A glycine, with no side chain of its own, leaves an open spot on a helix of our target, a phosphoglycolate phosphatase from Gammaproteobacteria. Our binder is a 123-residue nanobody. Every structure and outcome here is computed; nothing has been measured.

The target: MICGTQPALVMFDLDGTLVDSVPDLARAVDLMLEGIGRAPAGEDKVRRWVGNGADMLVRRALAGGFEVDSDPLGGELFPIARELFLAAYAQANGRNSHIYPGVEALLEHYQAQGVPMAVVTNKPGSFTTELLDQLQLARYFPVVVAGDSLDQRKPHPAPLLHACSALGVEPDRALMIGDSKVDVEAARAAGCPVVCVSYGYNHGEAIQDAGADRVVDSLRELLPLNTQ

The starting nanobody: QVQLVESGGGLVQAGGSLRLSCAASGRTDGIVMMGWFRQAPGKERESVAAILLKSGLTHYADSVKGRFTISRDNSKNTVYLQMNSLKPEDTAVYYCAALALLLGRGLEFEKYWGQGTQVTVSS

Folding the sequences together gives this model.
């Protein structure tokens, strides 16, 4: 039972929910890999790796896979690879990213209804702010909880609970909208209802298996249908 | 578009020291990392040390850790390699390299190489 009544707060993941940012992230990953003398990963692999923060994305790229344990060269190279990635992404961020269809319609609806909204993302704060500004989305979000805003990030519930506290909303009245099991796990741990979109990044797994309260193909599906 | 000029090579006795310099000129504002490679006769070129220009983070080959130190002077666009406790196996041509992030042809890295400077360590 999600959105049986209007939520008092709507929290959104950014990458894969509001914005398709993988083209830019993949370019930065591939530049980082080139800088350390390795073959590019490509967009398809990067889509499967996104969602657990920039450091984890770099580690997965160094490992060449989603699981990052047992890569001793990746461990030694991580600090250099991280800086190369961050330098590349600072230039790439926003160049080929775009807002998904239906997103702006839902944001306009909640804004018109006076429902506060937040971004809750594992993306680093400087890149989150820049991307929201470039795509003219920042005006919708009085609260942004980024990957380095707190000591804990999704799937830990703290980022969602922080947004709830900042806006004075109980978790069971705060809807989480995301695209991955990371979002579902965070919402469940926080006591928030959760909806996932089907078009995002769920690490190569079917989003229907992540346990969201509802899966939609477009955020337009969350708009109320009035018969007047 | 980036030129790298090395200096400081020469002949030194085992246990001695040398300091290499590499000055970058041209379009240096895109350089993110500089470093040193070396090539001994009959061997492949190998990485020696690298430094990220913004943070100063460094990386060293295991064979030179504790003996060589890379450093930078960003005001002069120059990196240095202090080589201490030199061994005959350190004999090689040492090349400066720079990795630059270029925006004019899309977002790409470009590598630049110096001409190399000979280091010879006699026993």
């Amino acid at each position: 039972m999600i959105c049986g009544t209007q939520p008092a707060l709507v929290m959104f993941d950014l990458d894969g929910t509001l914005v398709d940012s993988v083209p830019d992230l993949a370019r930065a990953v591939d530049l980082m890999l080139e800088g350390i003398g390795r073959a590019p990963a490509g967009e398809d692999k990067v889509r499967r790796w996104v969602g657990n923060g920039a450091d984890m994305l770099v580690r997965r790229a160094l490992a060449g896979g989603f699981e990052v344990d047992s890569d001793p060269l990746g461990g030694e190279l991580f600090p250099i690879a991280r800086e190369l990635f961050l330098a590349a992404y600072a230039q790439a961020n926003g160049r080929n990213s775009h807002i998904y269809p239906g997103v702006e319609a839902l944001l306009e609806h909640y804004q018109a209804q006076g429902v506060p909204m937040a971004v809750v993302t594992n993306k680093p704060g400087s890149f989150t702010t820049e991307l929201l500004d470039q795509l003219q989305l920042a005006r919708y979000f009085p609260v942004v909880v980024a990957g380095d805003s707190l000591d804990q990030r999704k799937p830990h519930p703290a980022p969602l609970l922080h947004a709830c506290s900042a806006l004075g909303v109980e978790p069971d009245r705060a809807l989480m909208i995301g695209d991955s099991k990371v979002d579902v796990e965070a919402a469940r741990a926080a006591g928030c209802p959760v909806v996932c979109v089907s078009y995002g990044y769920n690490h190569g797994e079917a989003i229907q298996d992540a346990g969201a309260d509802r899966v939609v193909d477009s955020l337009r599906e969350l708009l109320p249908l009035n018969t007047q | 578009q980036v030129q790298l000029v090395e200096s400081g090579g020469g002949l030194v006795q085992a246990g001695g020291s040398l300091r290499l310099s590499c000055a970058a000129s041209g379009r240096t504002d895109g350089i993110v990392m500089m470093g040193w490679f070396r090539q001994a006769p009959g061997k492949e070129r190998e990485s020696v040390a690298a430094i990220l220009l913004k943070s100063g983070l460094t990386h060293y080959a295991d064979s030179v850790k504790g003996r060589f130190t890379i450093s930078r002077d960003n005001s002069k666009n120059t990196v240095y390699l202090q080589m201490n406790s030199l061994k005959p196996e350190d004999t090689a041509v040492y090349y400066c390299a720079a990795l630059a992030l270029l925006l004019g042809r899309g977002l790409e890295f470009e590598k630049y190489w110096g001409q190399g400077t000979q280091v010879t360590v006699s026993s």

Numbering runs sequentially along each chain, without an antibody scheme. Initially, the nanobody's CDR2 loop lies against the target's Glu76, Pro79, Ile80, Glu83 and Leu84, while CDR3 covers the target's Arg27, Leu31, Gly35, Gln91 and Ala92. Each variant mutates the reference, our best nanobody so far, and is compared with it.

## M33Y and F109W

We begin with M33Y in CDR1 and F109W in CDR3, and computed binding goes down. The binder's Met33 grazes the target's Gly35, Ile80 and Leu84, whereas tyrosine makes no lasting contact. Tryptophan trades Phe109's packing on target Gly35 for Glu34 and Leu84, and hydrogen-bonds to the Leu31 backbone. Either larger side chain could be responsible.

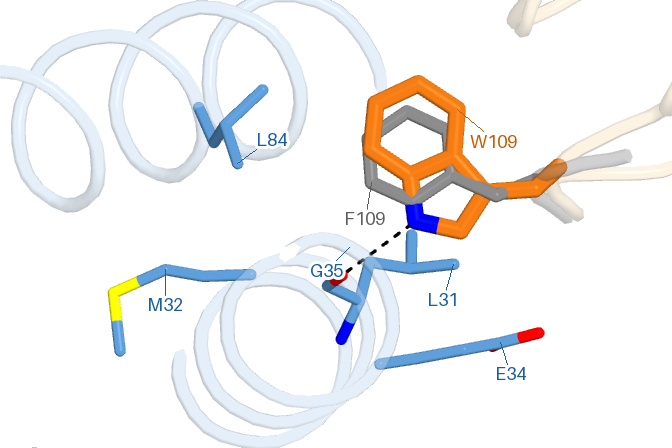
F109W near target Leu31, Glu34, Gly35 and Leu84, with the old side chain gray, the new one orange and the target blue. Dashes in these pictures mark polar contacts in a single prediction; the text follows the consensus of the predictions, so the two can differ.

## L107I and F109I

Two CDR3 mutations, L107I and F109I, leave predicted binding about level. Ile107 keeps leucine's contacts and adds the target's Arg95, while Ile109 holds target Leu31 and swaps Gly35 for Glu34. Elsewhere, the binder's Ser55 loses its backbone hydrogen bond to target Glu83. Gains and losses may cancel, and the reference stays.

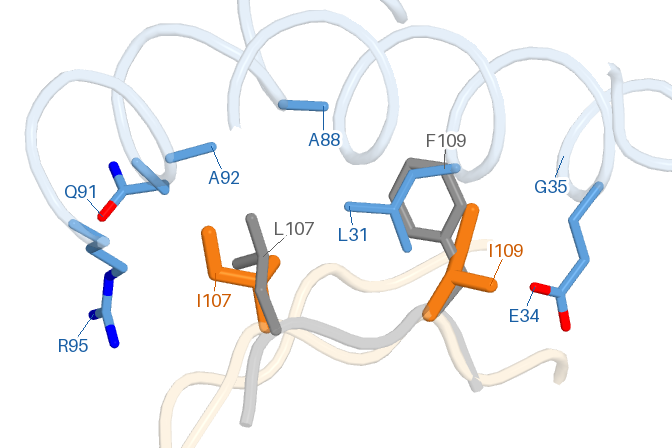
L107I and F109I amid target Leu31, Glu34, Gln91, Ala92 and Arg95.

## L107A

L107A alone is predicted to impair binding. Alanine retains the backbone hydrogen bond to the target's Arg27 but gives up leucine's packing against Leu31, Gln91 and Ala92. A methyl group is apparently too short to fill this space.

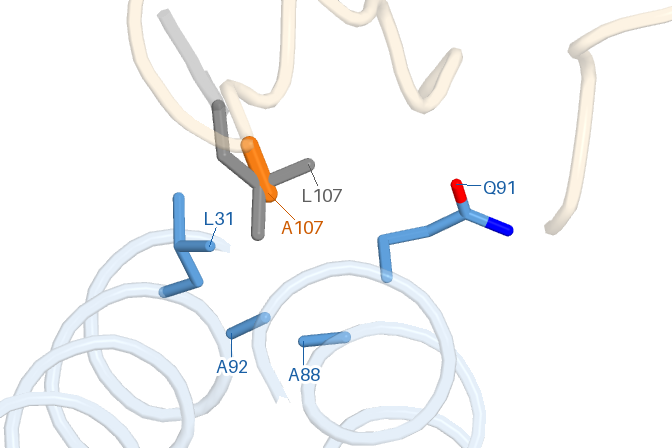
L107A facing target Leu31, Ala88, Gln91 and Ala92.

## H59W

In CDR2, H59W is computed to be unfavorable. Histidine hydrogen-bonds to the target's Glu76 and rests against both it and Ile80; tryptophan keeps only Ile80. The bigger ring probably fits this partly polar edge less well.

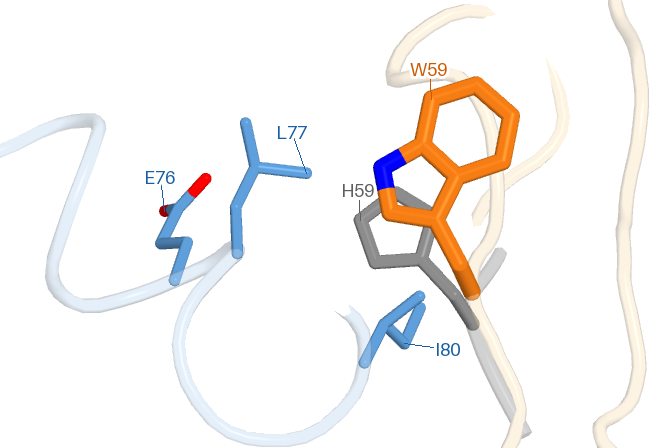
H59W beside target Glu76, Leu77 and Ile80.

## V32R and L57F

With V32R in CDR1 and L57F in CDR2, computed binding drops sharply. In the reference, Val32 brushes the target's Leu84 and Ala87, and Leu57 lies on its Pro79. The variant cannot be placed reliably, so we have no new contacts to read. A long, charged arginine beside nonpolar residues is a plausible cause, though the pair leaves that unproven.

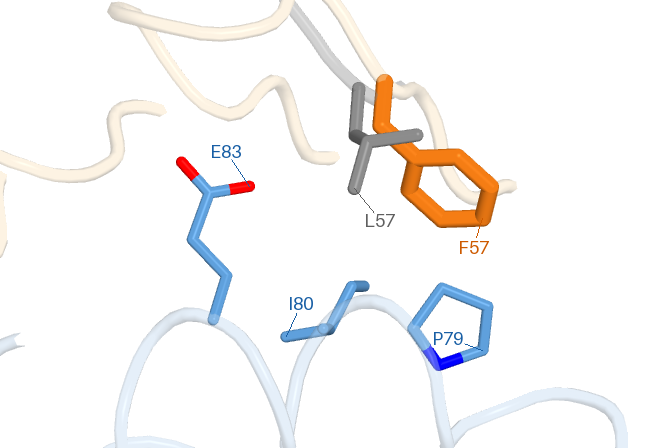
L57F near target Pro79, Ile80 and Glu83.

## M33S

By the score, M33S is far inferior. Again no dependable complex emerges, although Met33 only skims the target's Gly35, Ile80 and Leu84. Such light contact hardly explains the loss. Perhaps methionine supports the binding loops in a way that small, polar serine cannot.

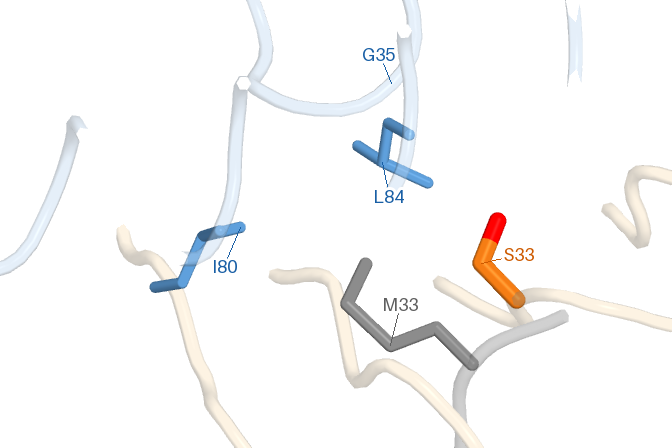
M33S with target Gly35, Ile80 and Leu84.

## R105E

R105E reverses a charge in CDR3 and is predicted to improve binding. Neither side chain holds a stable contact with the target, though the binder's Leu103 now reaches target Arg95, and its Phe109 reaches Glu34. Negative charge may suit a loop near the target's Arg27 and Arg95, but the contacts don't establish that. This becomes the reference.

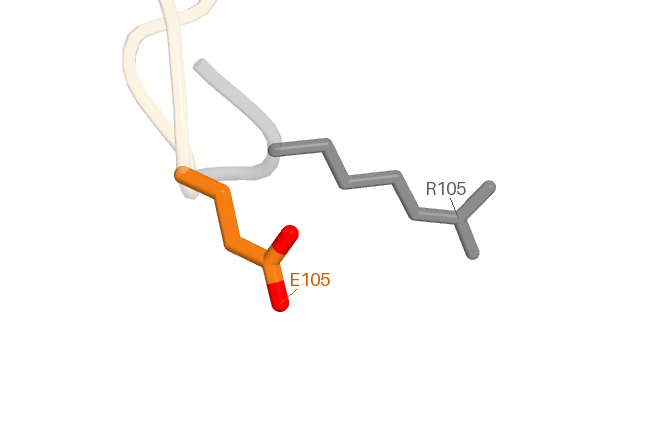
R105E, with no target residue near enough to draw.

## L53Q and F109M

Add L53Q in CDR2 and F109M in CDR3, and computed binding goes up. Gln53 lightly meets the target's Glu83, where leucine had no consistent contact, and the binder's Lys54 gains a backbone hydrogen bond to that glutamate. Met109 keeps target Leu31 but lets go of Glu34 and Gly35. A better-seated CDR2 may outweigh the losses, though we cannot divide the credit. Both mutations carry forward.

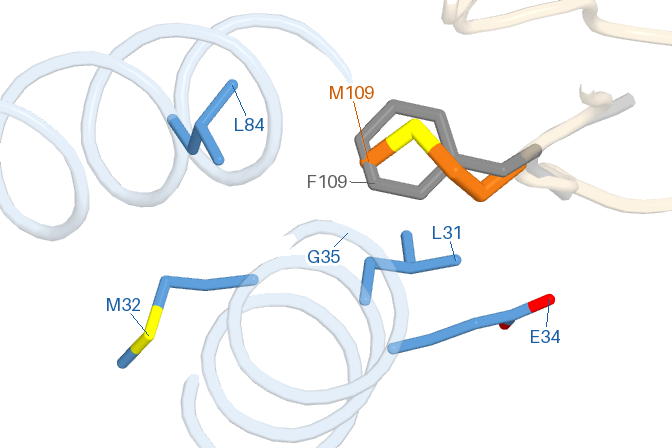
F109M among target Leu31, Met32, Glu34, Gly35 and Leu84.

## L103V and G106E

The CDR3 pair L103V and G106E is computed to be favorable. Leu103 leans on the target's Arg95, whereas the shorter valine sits on Gln91. Glu106 just reaches Arg95, where glycine had no steady partner. The backbones of binder Gly104 and Glu105 now hydrogen-bond to that arginine, although binder Glu108 loses a salt bridge to target Arg27. The loop seems to settle around Arg95, and both mutations join the reference.

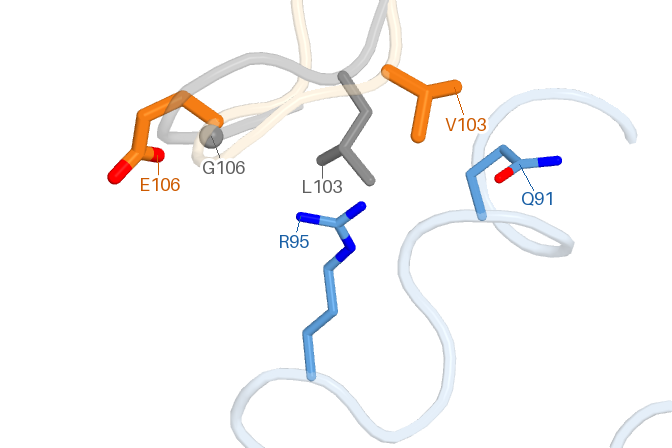
L103V and G106E next to target Gln91 and Arg95.

## L99M and M109I

Still in CDR3, L99M with M109I is inferior by the score. Leu99 spans the target's Gly35 and Leu84, but methionine keeps only Gly35. Ile109 retains target Leu31 and adds Glu34. The lost hydrophobic contact with Leu84 may be the cost, though neither mutation is tested alone.

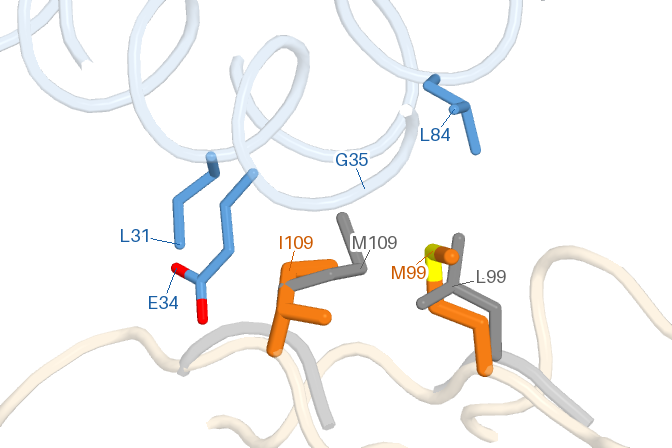
L99M and M109I against target Leu31, Glu34, Gly35 and Leu84.

## V103T and L107F

Computed binding falls with V103T and L107F. Threonine stays on the target's Gln91, as valine does, while phenylalanine keeps all of leucine's partners and also presses on target Arg27. The contacts therefore don't explain the decline. The ring may crowd the site, or threonine's hydroxyl may be costly to bury.

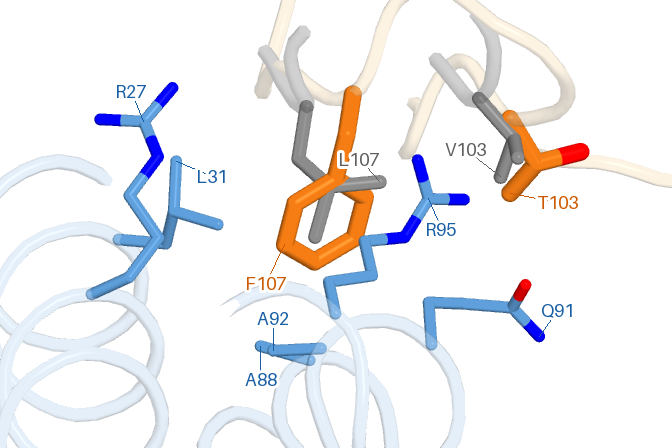
V103T and L107F with target Arg27, Leu31, Gln91, Ala92 and Arg95.

## L107I and K111R

Combining L107I with K111R in CDR3 makes little difference to predicted binding. Isoleucine reproduces leucine's contacts, again suggesting that a medium aliphatic side chain fits here. Arg111 adds a hydrogen bond to the backbone of target Gly35, which lysine lacks, but with no evident net benefit. We keep the reference.

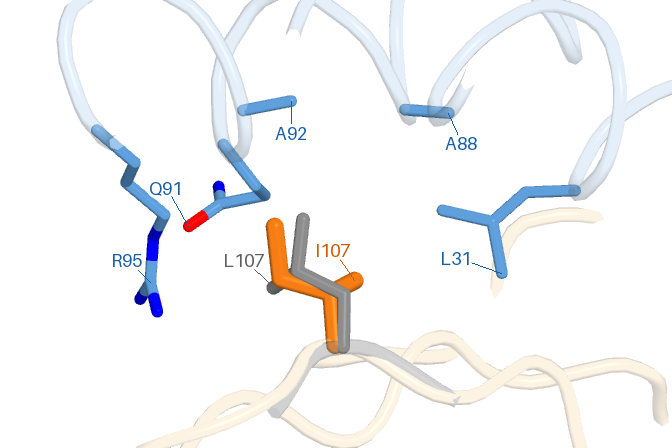
L107I bordered by target Leu31, Ala88, Gln91, Ala92 and Arg95.

## L52S and E105P

L52S in CDR2 and E105P in CDR3 are computed to be roughly neutral. Serine exchanges leucine's packing on the target's Ile80 and Glu83 for a hydrogen bond to Glu83. Pro105 preserves the backbone bond to target Arg95, presumably through its carbonyl. Glutamate thus looks dispensable here, and the earlier gain may owe more to removing arginine. Neither mutation is kept.

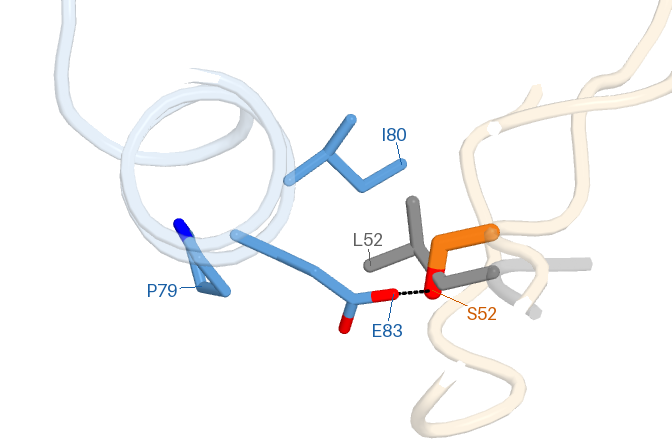
L52S alongside target Pro79, Ile80 and Glu83.

## L101D and G104P

Together in CDR3, L101D and G104P are predicted to impair binding severely. In the reference, Leu101 rests on the target's Gln91, and the Gly104 backbone bonds to target Arg95. The variant has no trustworthy binding position. Aspartate puts charge where a hydrophobic side chain packs, and proline restricts a flexible backbone; either could disrupt the loop.

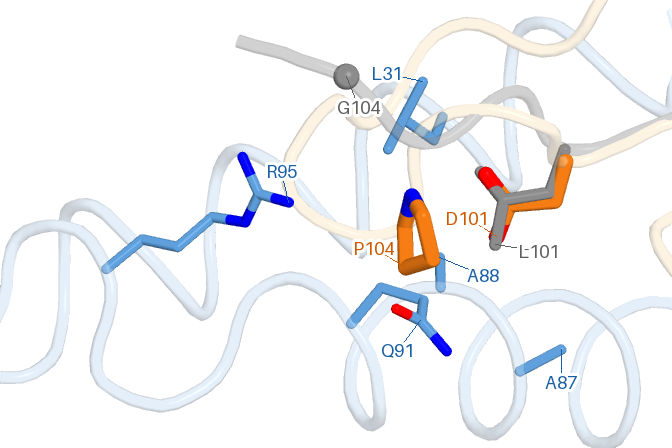
L101D and G104P, overlaid on the reference's pose, near target Leu31, Ala87, Ala88, Gln91 and Arg95.

## V32I and L57F

With V32I and L57F, computed binding is essentially unchanged. Ile32 extends valine's contact with target Leu84 to Ala87, and Phe57 extends leucine's contact with target Pro79 to Ile80. Neither is kept. Since phenylalanine is tolerated here, V32R is the likelier cause of the earlier collapse, though the reference has changed since.

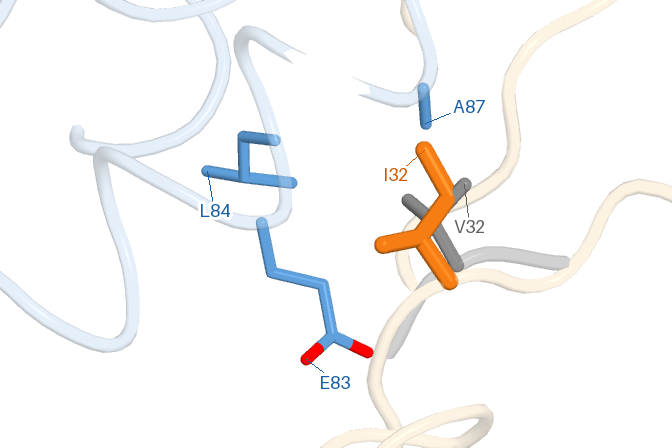
V32I close to target Glu83, Leu84 and Ala87.

## The resulting nanobody

The best design carries L53Q, L103V, R105E, G106E and F109M. Its predicted binding is far better than the start's, and its interface is modelled with confidence.

Its sequence: QVQLVESGGGLVQAGGSLRLSCAASGRTDGIVMMGWFRQAPGKERESVAAILQKSGLTHYADSVKGRFTISRDNSKNTVYLQMNSLKPEDTAVYYCAALALLVGEELEMEKYWGQGTQVTVSS

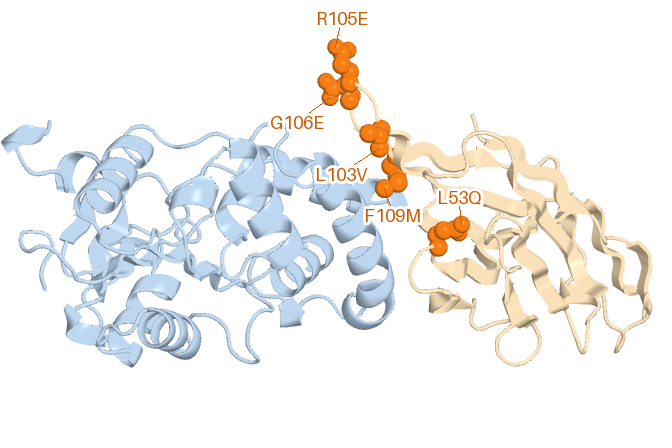
The final complex, with the target pale blue, the binder pale orange and the mutated side chains as orange spheres.

So what does this target want? The predictions favor medium, nonpolar side chains along its helices. Binder position 107 takes leucine or isoleucine against target Leu31, Gln91 and Ala92. Around it, Leu99 covers target Gly35 and Leu84, Met109 meets Leu31, Leu101 and Val103 lie on Gln91, and valine or isoleucine at 32 touches Leu84. In CDR2, Leu52, Leu57 and His59 cover the target's Pro79 and Ile80, with room for variation at 52 and 57.

The favored polar contacts come largely from the binder's backbone: positions 54 and 55 to target Glu83, helped by the Ser55 hydroxyl, 104 and 105 to Arg95, and 107 to Arg27.

The predictions argue against serine at binder position 33, alanine at 107, tryptophan at 59 and arginine at 105. Less certainly, because these come paired, they discourage charge at 32 or 101, proline at 104 and an aromatic ring at 107. Extra contacts alone do not reliably raise computed binding.